# Side-chain changes in a nanobody designed against a DUF4325 domain-containing protein

The starting design was a 124-residue nanobody (VHH), modelled against a mostly helical site on a DUF4325 domain-containing protein from Bacteroidota. All structures and outcomes here were computed, and none was tested by experiment. Numbering is sequential along each chain and follows no antibody scheme.

Target sequence: MIHLKVKDVIGTNLAVSTENGEKVYKEIEKNLNQGETVILDFYDISLIITAFLNAAIGSLFRDQKYTTKFLNENVLLKNIDSSDTQLFIEVINRAKEYFANKDFIDKNNQDSIYGKD

Starting nanobody: QVQLQESGGGLVQAGGSLKLSCTASGLTFSIYMMGWFRQIARKKREFVASIISKDGVTNYLDSVKGRFIISRDDAKNTLYLQMNSLKPEDTAVYYCAALDSDIIPIDFDYFDYWGQGTQVTVSS

Folding the sequences together gives this model.
Amino acid sequence: MIHLKVKDVIGTNLAVSTENGEKVYKEIEKNLNQGETVILDFYDISLIITAFLNAAIGSLFRDQKYTTKFLNENVLLKNIDSSDTQLFIEVINRAKEYFANKDFIDKNNQDSIYGKD
Amino acid sequence: QVQLQESGGGLVQAGGSLKLSCTASGLTFSIYMMGWFRQIARKKREFVASIISKDGVTNYLDSVKGRFIISRDDAKNTLYLQMNSLKPEDTAVYYCAALDSDIIPIDFDYFDYWGQGTQVTVSS
């Protein structure tokens, strides 16, 4: 299990650029490819916007490398300010809608499609 | 060991109201977030509303904003969903869900505990 502090990855407390989002995405992907579970920690991040989150997190759903189940088991979020929760939900739901068309090919998502809980 | 039990579902005419309840039982009082999801027949469950236990911050599906109100009674460990101005498209099985850690799966729709569901049917 690897603890990635977003502030340390991007070198600033402002999560506001696509470029810095891409840095976070690459660190997540690197550790997932090594078989690690990733905790993505937003401690001391003072501003987050859509462009950053789409690049950092939305890309994980859109790239087709991972199932939604795999991501939920292996990418965990920590220290999200309550005021940012809606932004995360919107970005992730939008990315999942795109990814859902591709999930019809991936049999690993069958439980989530049928609501087996 | 959290167990969730929904109640308050039923048949209601369009424009009407229902109040759903969800009682949590068990030893886990570190519940970070509770929420309501719904499943329309033959579709994936969709997020409806959530409330963060620590600060009461709420989030809503856009199509229910202004019509649905999520709330919680901490003394009773009970989550509520007040559903107003109901429409036929709100017809679904409604599920209560809880997330017991502030370490959150990347997909906020993935919760640790789920209730059995309660049917809400909105007729024209």
């Amino acid at each position: 299990m690897i603890h990635l502090k977003v502030k340390d990855v991007i070198g600033t407390n402002l999560a506001v650029s696509t470029e810095n989002g891409e840095k976070v995405y690459k660190e997540i992907e690197k550790n997932l490819n090594q078989g690690e579970t990733v905790i993505l920690d937003f401690y001391d991040i003072s501003l987050i916007i859509t462009a950053f989150l789409n690049a950092a997190i939305g890309s994980l759903f859109r790239d087709q490398k991972y199932t939604t189940k795999f991501l939920n088991e292996n990418v965990l979020l920590k220290n999200i300010d309550s005021s940012d929760t809606q932004l995360f939900i919107e970005v992730i739901n939008r990315a999942k809608e795109y990814f859902a068309n591709k999930d019809f090919i991936d049999k690993n998502n069958q439980d989530s499609i049928y609501g087996k809980d | 060991q959290v167990q969730l039990q929904e109640s308050g579902g039923g048949l209601v005419q369009a424009g009407g109201s229902l109040k759903l309840s969800c009682t949590a039982s068990g030893l886990t009082f570190s519940i970070y977030m509770m929420g309501w999801f719904r499943q329309i027949a033959r579709k994936k469950r969709e997020f409806v509303a959530s409330i963060i236990s620590k600060d009461g911050v709420t989030n809503y599906l856009d199509s229910v904003k202004g019509r649905f109100i999520i709330s919680r009674d901490d003394a009773k460990n009970t989550l509520y969903l007040q559903m107003n101005s109901l429409k036929p498209e709100d017809t679904a099985v409604y599920y209560c869900a809880a997330l017991d850690s502030d370490i959150i799966p990347i997909d906020f729709d993935y919760f640790d505990y789920w209730g059995q569901g309660t049917q809400v049917t909105v007729s024209s």

CDR3 supplied much of the interface. The backbones of binder I104 and I106 hydrogen-bonded to those of target strand residues L77 and V75. Binder I106 lay against target I57, F61, L71 and V75, and binder F108 against target L77, I80, T85, F88, I89 and I92. Binder D107 and D109 formed salt bridges with target K96, and D107 also hydrogen-bonded to target N72. CDR2 residues D55, V57 and N59 met the target around S82, T85 and Q86, while framework residue F47 touched target I89.

## 1. I52->H

The computed result for I52->H was weaker binding than in the starting design. In CDR2, isoleucine had only grazed target S82 and T85, whereas histidine rested against S82. Elsewhere, binder I103 lost contact with target K78, and binder D107 lost a hydrogen bond to target N72. The polar ring may have shifted the nanobody at the expense of CDR3, and the change was dropped.

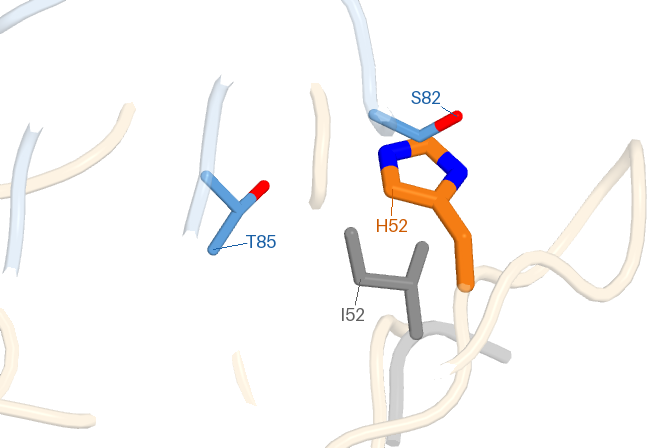
I52->H beside target S82 and T85, with the old side chain gray, the new one orange and target residues blue. Dashes in these pictures mark polar contacts in a single prediction; the text goes by what most predictions agree on, which may be fewer bonds.

## 2. P105->L

Introduced into the binder, P105->L gave a severely compromised predicted affinity. The CDR3 proline had leaned on target N72, and the leucine variant could not be placed reliably on the target. Proline restricts the backbone, so it may have held its neighbors I104 and I106 in position to pair with the target strand.

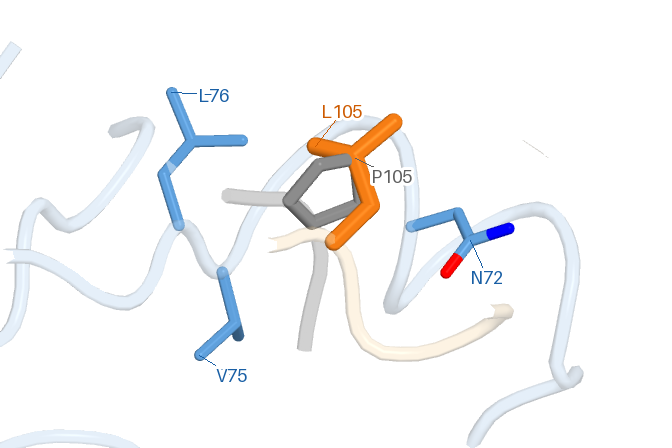
P105->L with target N72, V75 and L76.

## 3. Y32->P + I106->L

Against the running best, still the starting design, the Y32->P + I106->L variant lost on predicted affinity. Y32 in CDR1 had brushed target I80, while I106 had occupied the hydrophobic patch around target F61 and V75. The variant's binding geometry was uncertain. Proline could have distorted CDR1, or leucine's different branching could have fitted the patch poorly, but the effects could not be separated.

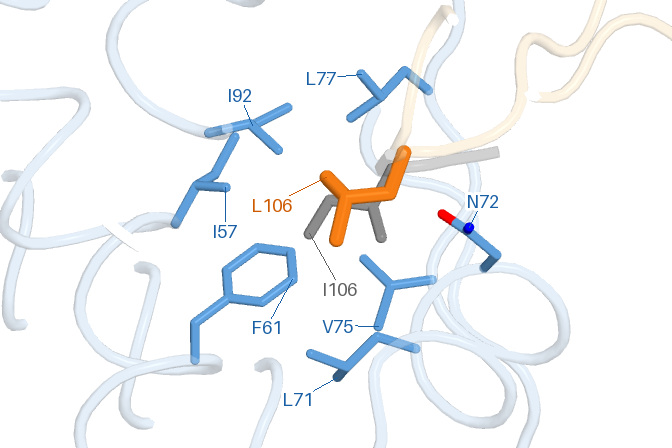
I106->L among target I57, F61, L71, N72, V75, L77 and I92.

## 4. D107->T

The predicted binding outcome for D107->T, compared with the running best, was about even. Threonine gave up the salt bridge to target K96 but kept both backbone and side-chain hydrogen bonds to target N72. It also reached target F61 and I92, and binder I106 gained contact with target L77. A negative charge thus seemed dispensable at this CDR3 position, although the change was not retained.

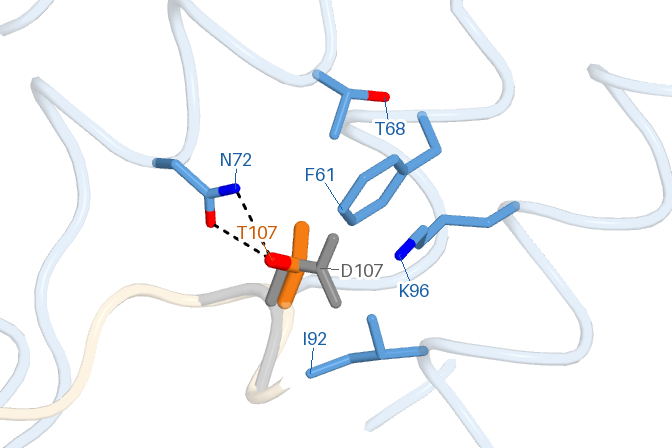
D107->T with target F61, T68, N72, I92 and K96.

## 5. D102->N + D107->W

For D102->N + D107->W, the calculation gave weaker binding. In CDR3, D102 had lightly touched target L77 and K78, and D107 had engaged target N72 and K96. No dependable arrangement of the complex emerged. Tryptophan may have been too bulky, but the loss of charge at position 102 could also have contributed.

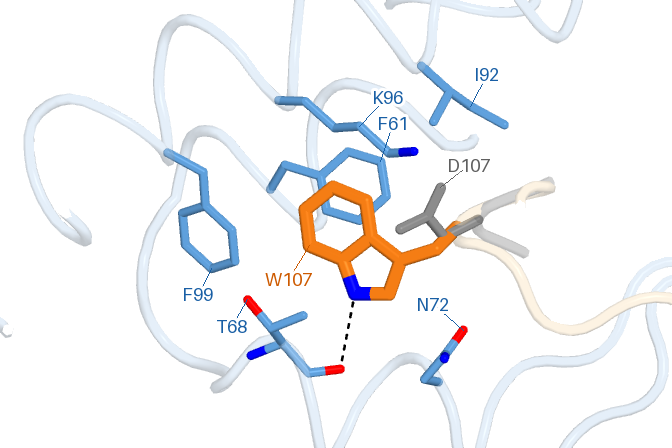
D107->W with target F61, T68, N72, I92, K96 and F99.

## 6. D107->A

With D107->A in the binder, predicted affinity improved, and this variant became the running best. Alanine lost the salt bridge to target K96 and the side-chain hydrogen bond to target N72, but kept the backbone bond to N72 and touched target F61. Binder D109 and the backbone of I106 now hydrogen-bonded to N72, and I106 reached target L77.

A small side chain probably let the loop settle and spared a charged group from lying beside a hydrophobic surface. Threonine had also removed the charge, but had not brought these new bonds to N72.

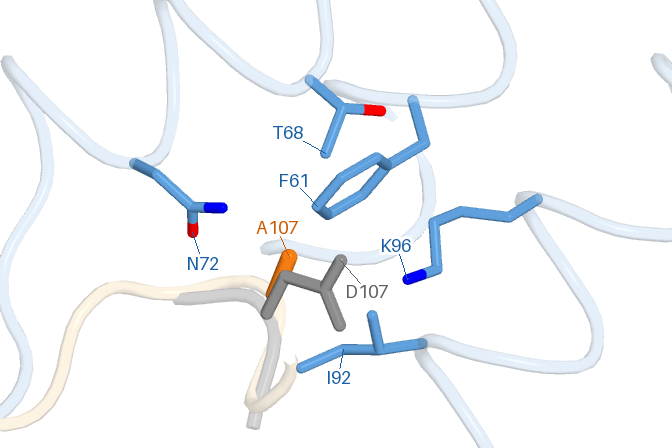
D107->A with target F61, T68, N72, I92 and K96.

## 7. F29->S

Against the running best, the F29->S variant roughly tied on predicted affinity. Neither side chain at this CDR1 position made lasting contact with the target, which probably explained the indifference. F29 was kept.

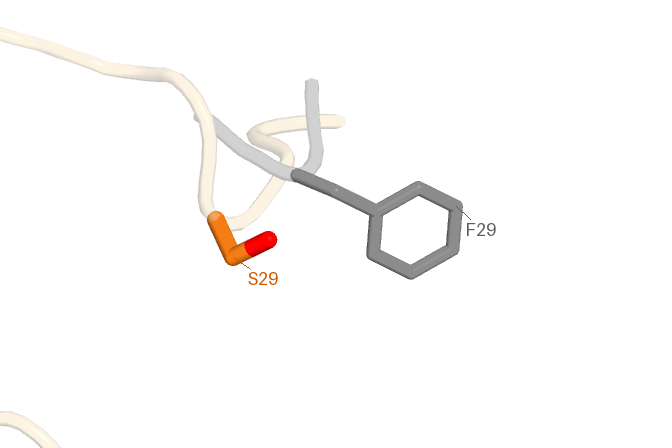
F29->S, with no target residue near enough to be drawn.

## 8. Y110->D

Relative to the running best, the modelled binding outcome for Y110->D was a large gain, and the change was carried forward alongside A107. The CDR3 tyrosine had only skimmed target N72, whereas aspartate sat against it more fully. A small polar group may have suited this amide better than an aromatic ring, though so modest a difference in contact did not explain the size of the gain.

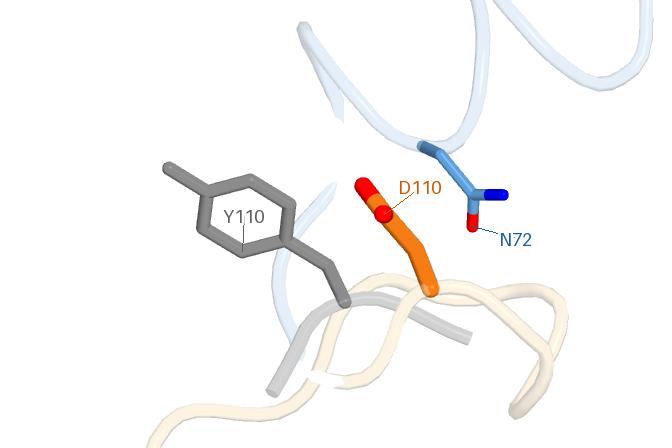
Y110->D beside target N72.

## 9. D55->E

Weaker binding was computed for D55->E, so aspartate stayed. Both acids hydrogen-bonded from CDR2 to target S82, and the contacts therefore did not account for the loss. Glutamate's longer, more flexible side chain may have been costlier to hold in place.

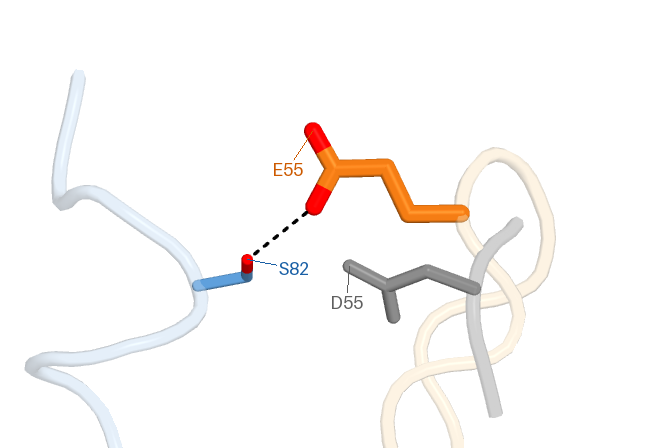
D55->E beside target S82.

## 10. I106->L + D109->Y

Introduced together, I106->L + D109->Y sharply reduced predicted affinity. Binder I106 had contacted target I57, F61, L71, V75 and L77, and binder D109 had linked target N72 and K96. The variant had no well-defined position on the target. Tyrosine could not supply the salt bridge, but leucine may also have disturbed the hydrophobic fit, so neither change could be blamed alone.

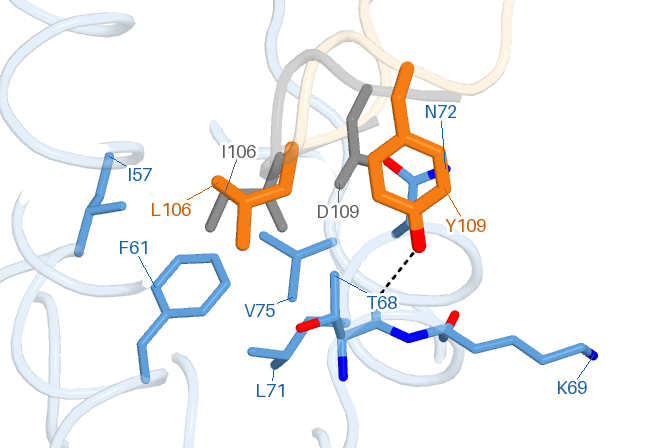
I106->L + D109->Y with target I57, F61, T68, K69, L71, N72 and V75.

## 11. D109->E

The D109->E variant lost heavily to the running best on predicted affinity. Glutamate preserved the salt bridge to target K96 but not the hydrogen bond to target N72, and the backbone of binder I106 also lost its bond to N72. Charge alone was apparently insufficient, as the extra methylene seemed to disrupt the polar network.

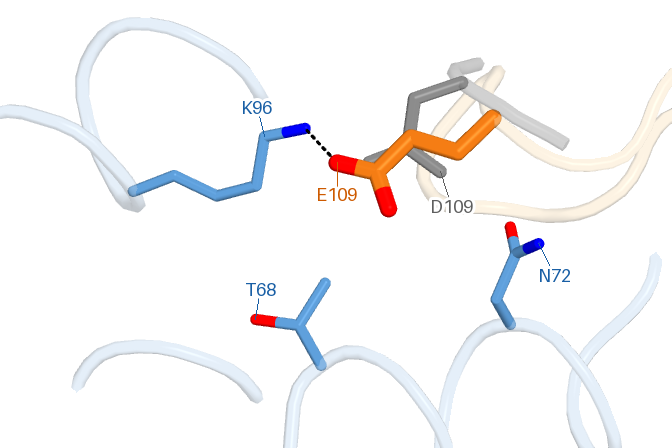
D109->E with target T68, N72 and K96.

## 12. D109->Q

For D109->Q, the expected binding outcome relative to the running best was a large loss. Glutamine, both longer than aspartate and neutral, made neither the salt bridge nor the hydrogen bond and only grazed target K96. Binder D110 picked up a hydrogen bond to target N72, which evidently did not compensate.

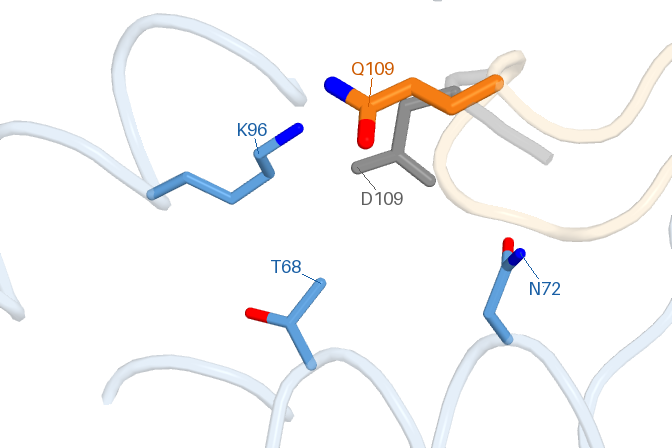
D109->Q with target T68, N72 and K96.

## 13. A107->F

Computed binding for A107->F was much weaker. Phenylalanine kept the backbone bond to target N72 and extended alanine's contact with F61 to target T68, L71, N72, I92 and K96. However, binder P105 lost contact with N72, and binder I106 with target F61 and L77. The ring appeared to gain its own contacts by displacing its neighbors, consistent with limited room at position 107.

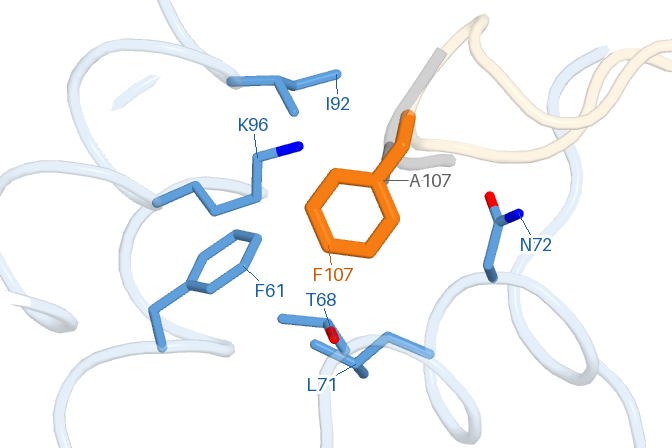
A107->F among target F61, T68, L71, N72, I92 and K96.

## 14. I52->P

Placed in the binder, I52->P left predicted affinity greatly compromised. Isoleucine had rested against target S82 in the running best, and the proline variant could not be docked with any certainty. Proline lacks a backbone NH and may have deformed CDR2. Together with the histidine result, this suggested that isoleucine helped maintain the loop's shape.

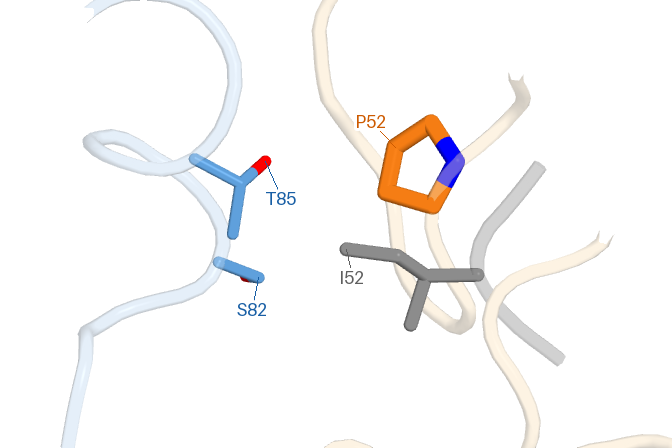
I52->P beside target S82 and T85.

## 15. D109->N

Against the running best, the D109->N variant lost by a wide margin on predicted affinity. Asparagine is nearly the same size as aspartate, yet it made only glancing contact with target T68, N72 and K96, without the hydrogen bond or salt bridge. Read alongside the glutamate and glutamine variants, this implied that position 109 needed both a negative charge and a short reach.

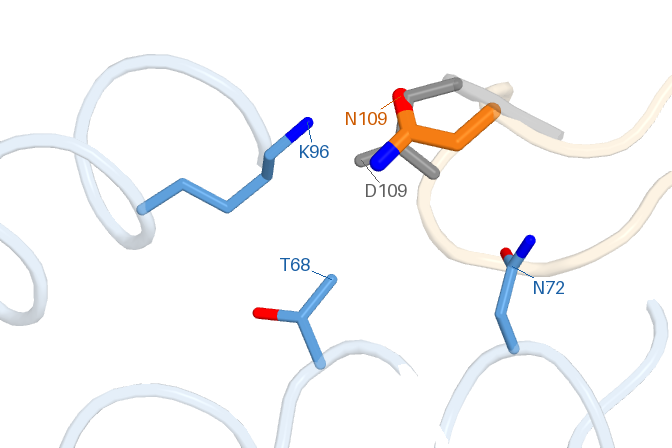
D109->N with target T68, N72 and K96.

## 16. F108->Y + F111->Y

The predicted binding outcome for F108->Y + F111->Y was a gain over the running best, and both CDR3 changes were carried forward. Y108 lay against the same target residues as the phenylalanine it replaced: L77, T85, F88, I89 and I92. Position 111 had no persistent target contact before or after, and binder I103 lost contact with target K78. These contacts did not explain the gain, and neither added hydroxyl could be credited individually.

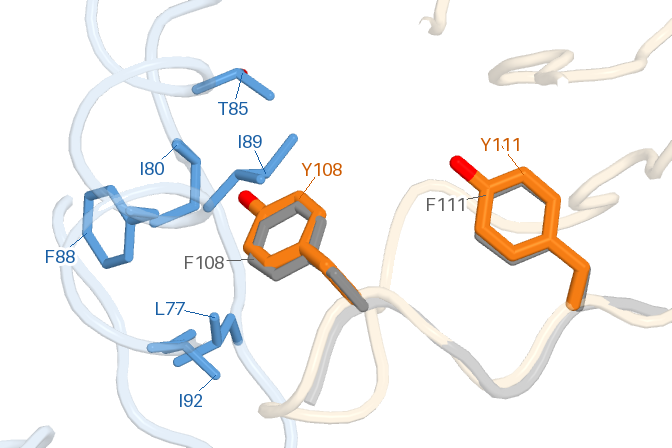
F108->Y + F111->Y with target L77, I80, T85, F88, I89 and I92.

## 17. T58->S

Essentially unaltered binding was computed for T58->S. Both CDR2 side chains only brushed target Q86, so threonine's extra methyl group probably contributed little at the interface. T58 remained.

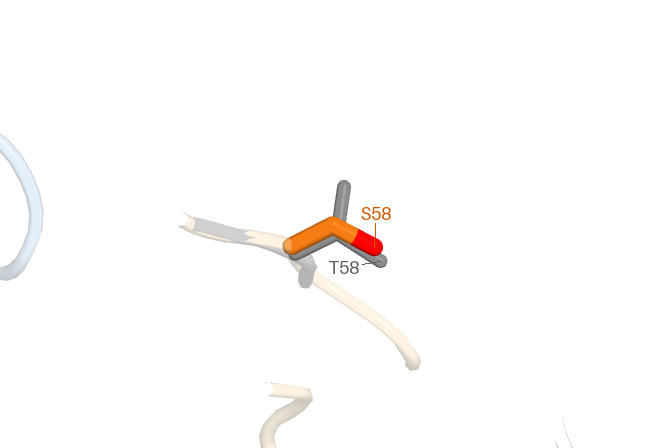
T58->S, with no target residue close enough to be shown.

## 18. Y108->I

Introducing Y108->I gave a far lower predicted affinity. Isoleucine still touched target F88, I89 and I92 but no longer reached L77 or T85. Binder I52 also lost contact with target T85, and binder N59 with target I89, although binder I103 regained target K78. An aromatic ring, whether phenylalanine or tyrosine, seemed necessary to span this surface between strand and helix, and tyrosine was kept.

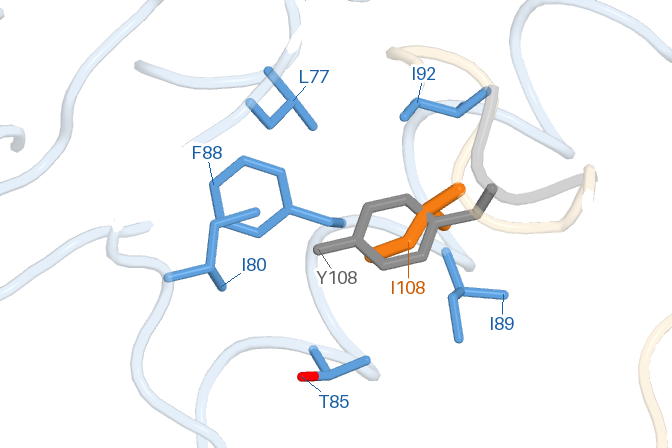
Y108->I among target L77, I80, T85, F88, I89 and I92.

## The final design and what the target favored

The best design was variant 16, which carried D107->A + F108->Y + Y110->D + F111->Y, all in CDR3. It was predicted to bind far better than the starting design, and its interface was modelled with confidence.

Final nanobody: QVQLQESGGGLVQAGGSLKLSCTASGLTFSIYMMGWFRQIARKKREFVASIISKDGVTNYLDSVKGRFIISRDDAKNTLYLQMNSLKPEDTAVYYCAALDSDIIPIAYDDYDYWGQGTQVTVSS

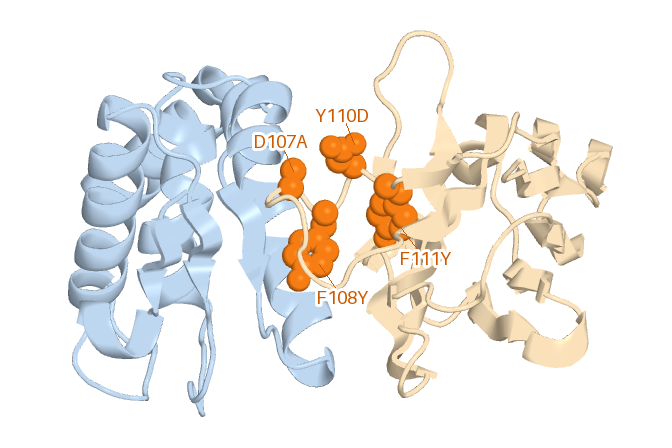
The whole final complex, with the target pale blue, the binder pale orange and side chains that differ from the start as orange spheres.

The predictions favored a CDR3 that paired with the target strand at V75 and L77 through the backbones of binder I104 and I106, with proline between them. Isoleucine at 106 covered the hydrophobic patch around target F61, and an aromatic ring at 108 spanned target L77, T85, F88, I89 and I92. Position 107 did best with alanine. The polar edge favored aspartate at 109, bridging target N72 and K96, and aspartate over tyrosine at 110. In CDR2, I52 and D55 were preferred near target S82, while N59 held target Q86 throughout.

The predictions argued against a bulky ring at 107, isoleucine at 108, a longer or neutral residue at 109, leucine at 105, histidine or proline at 52, and glutamate at 55. Leucine at 106 appeared only in paired changes that lowered predicted affinity, so its own effect remained unresolved. Serine at 29 or 58 made little difference.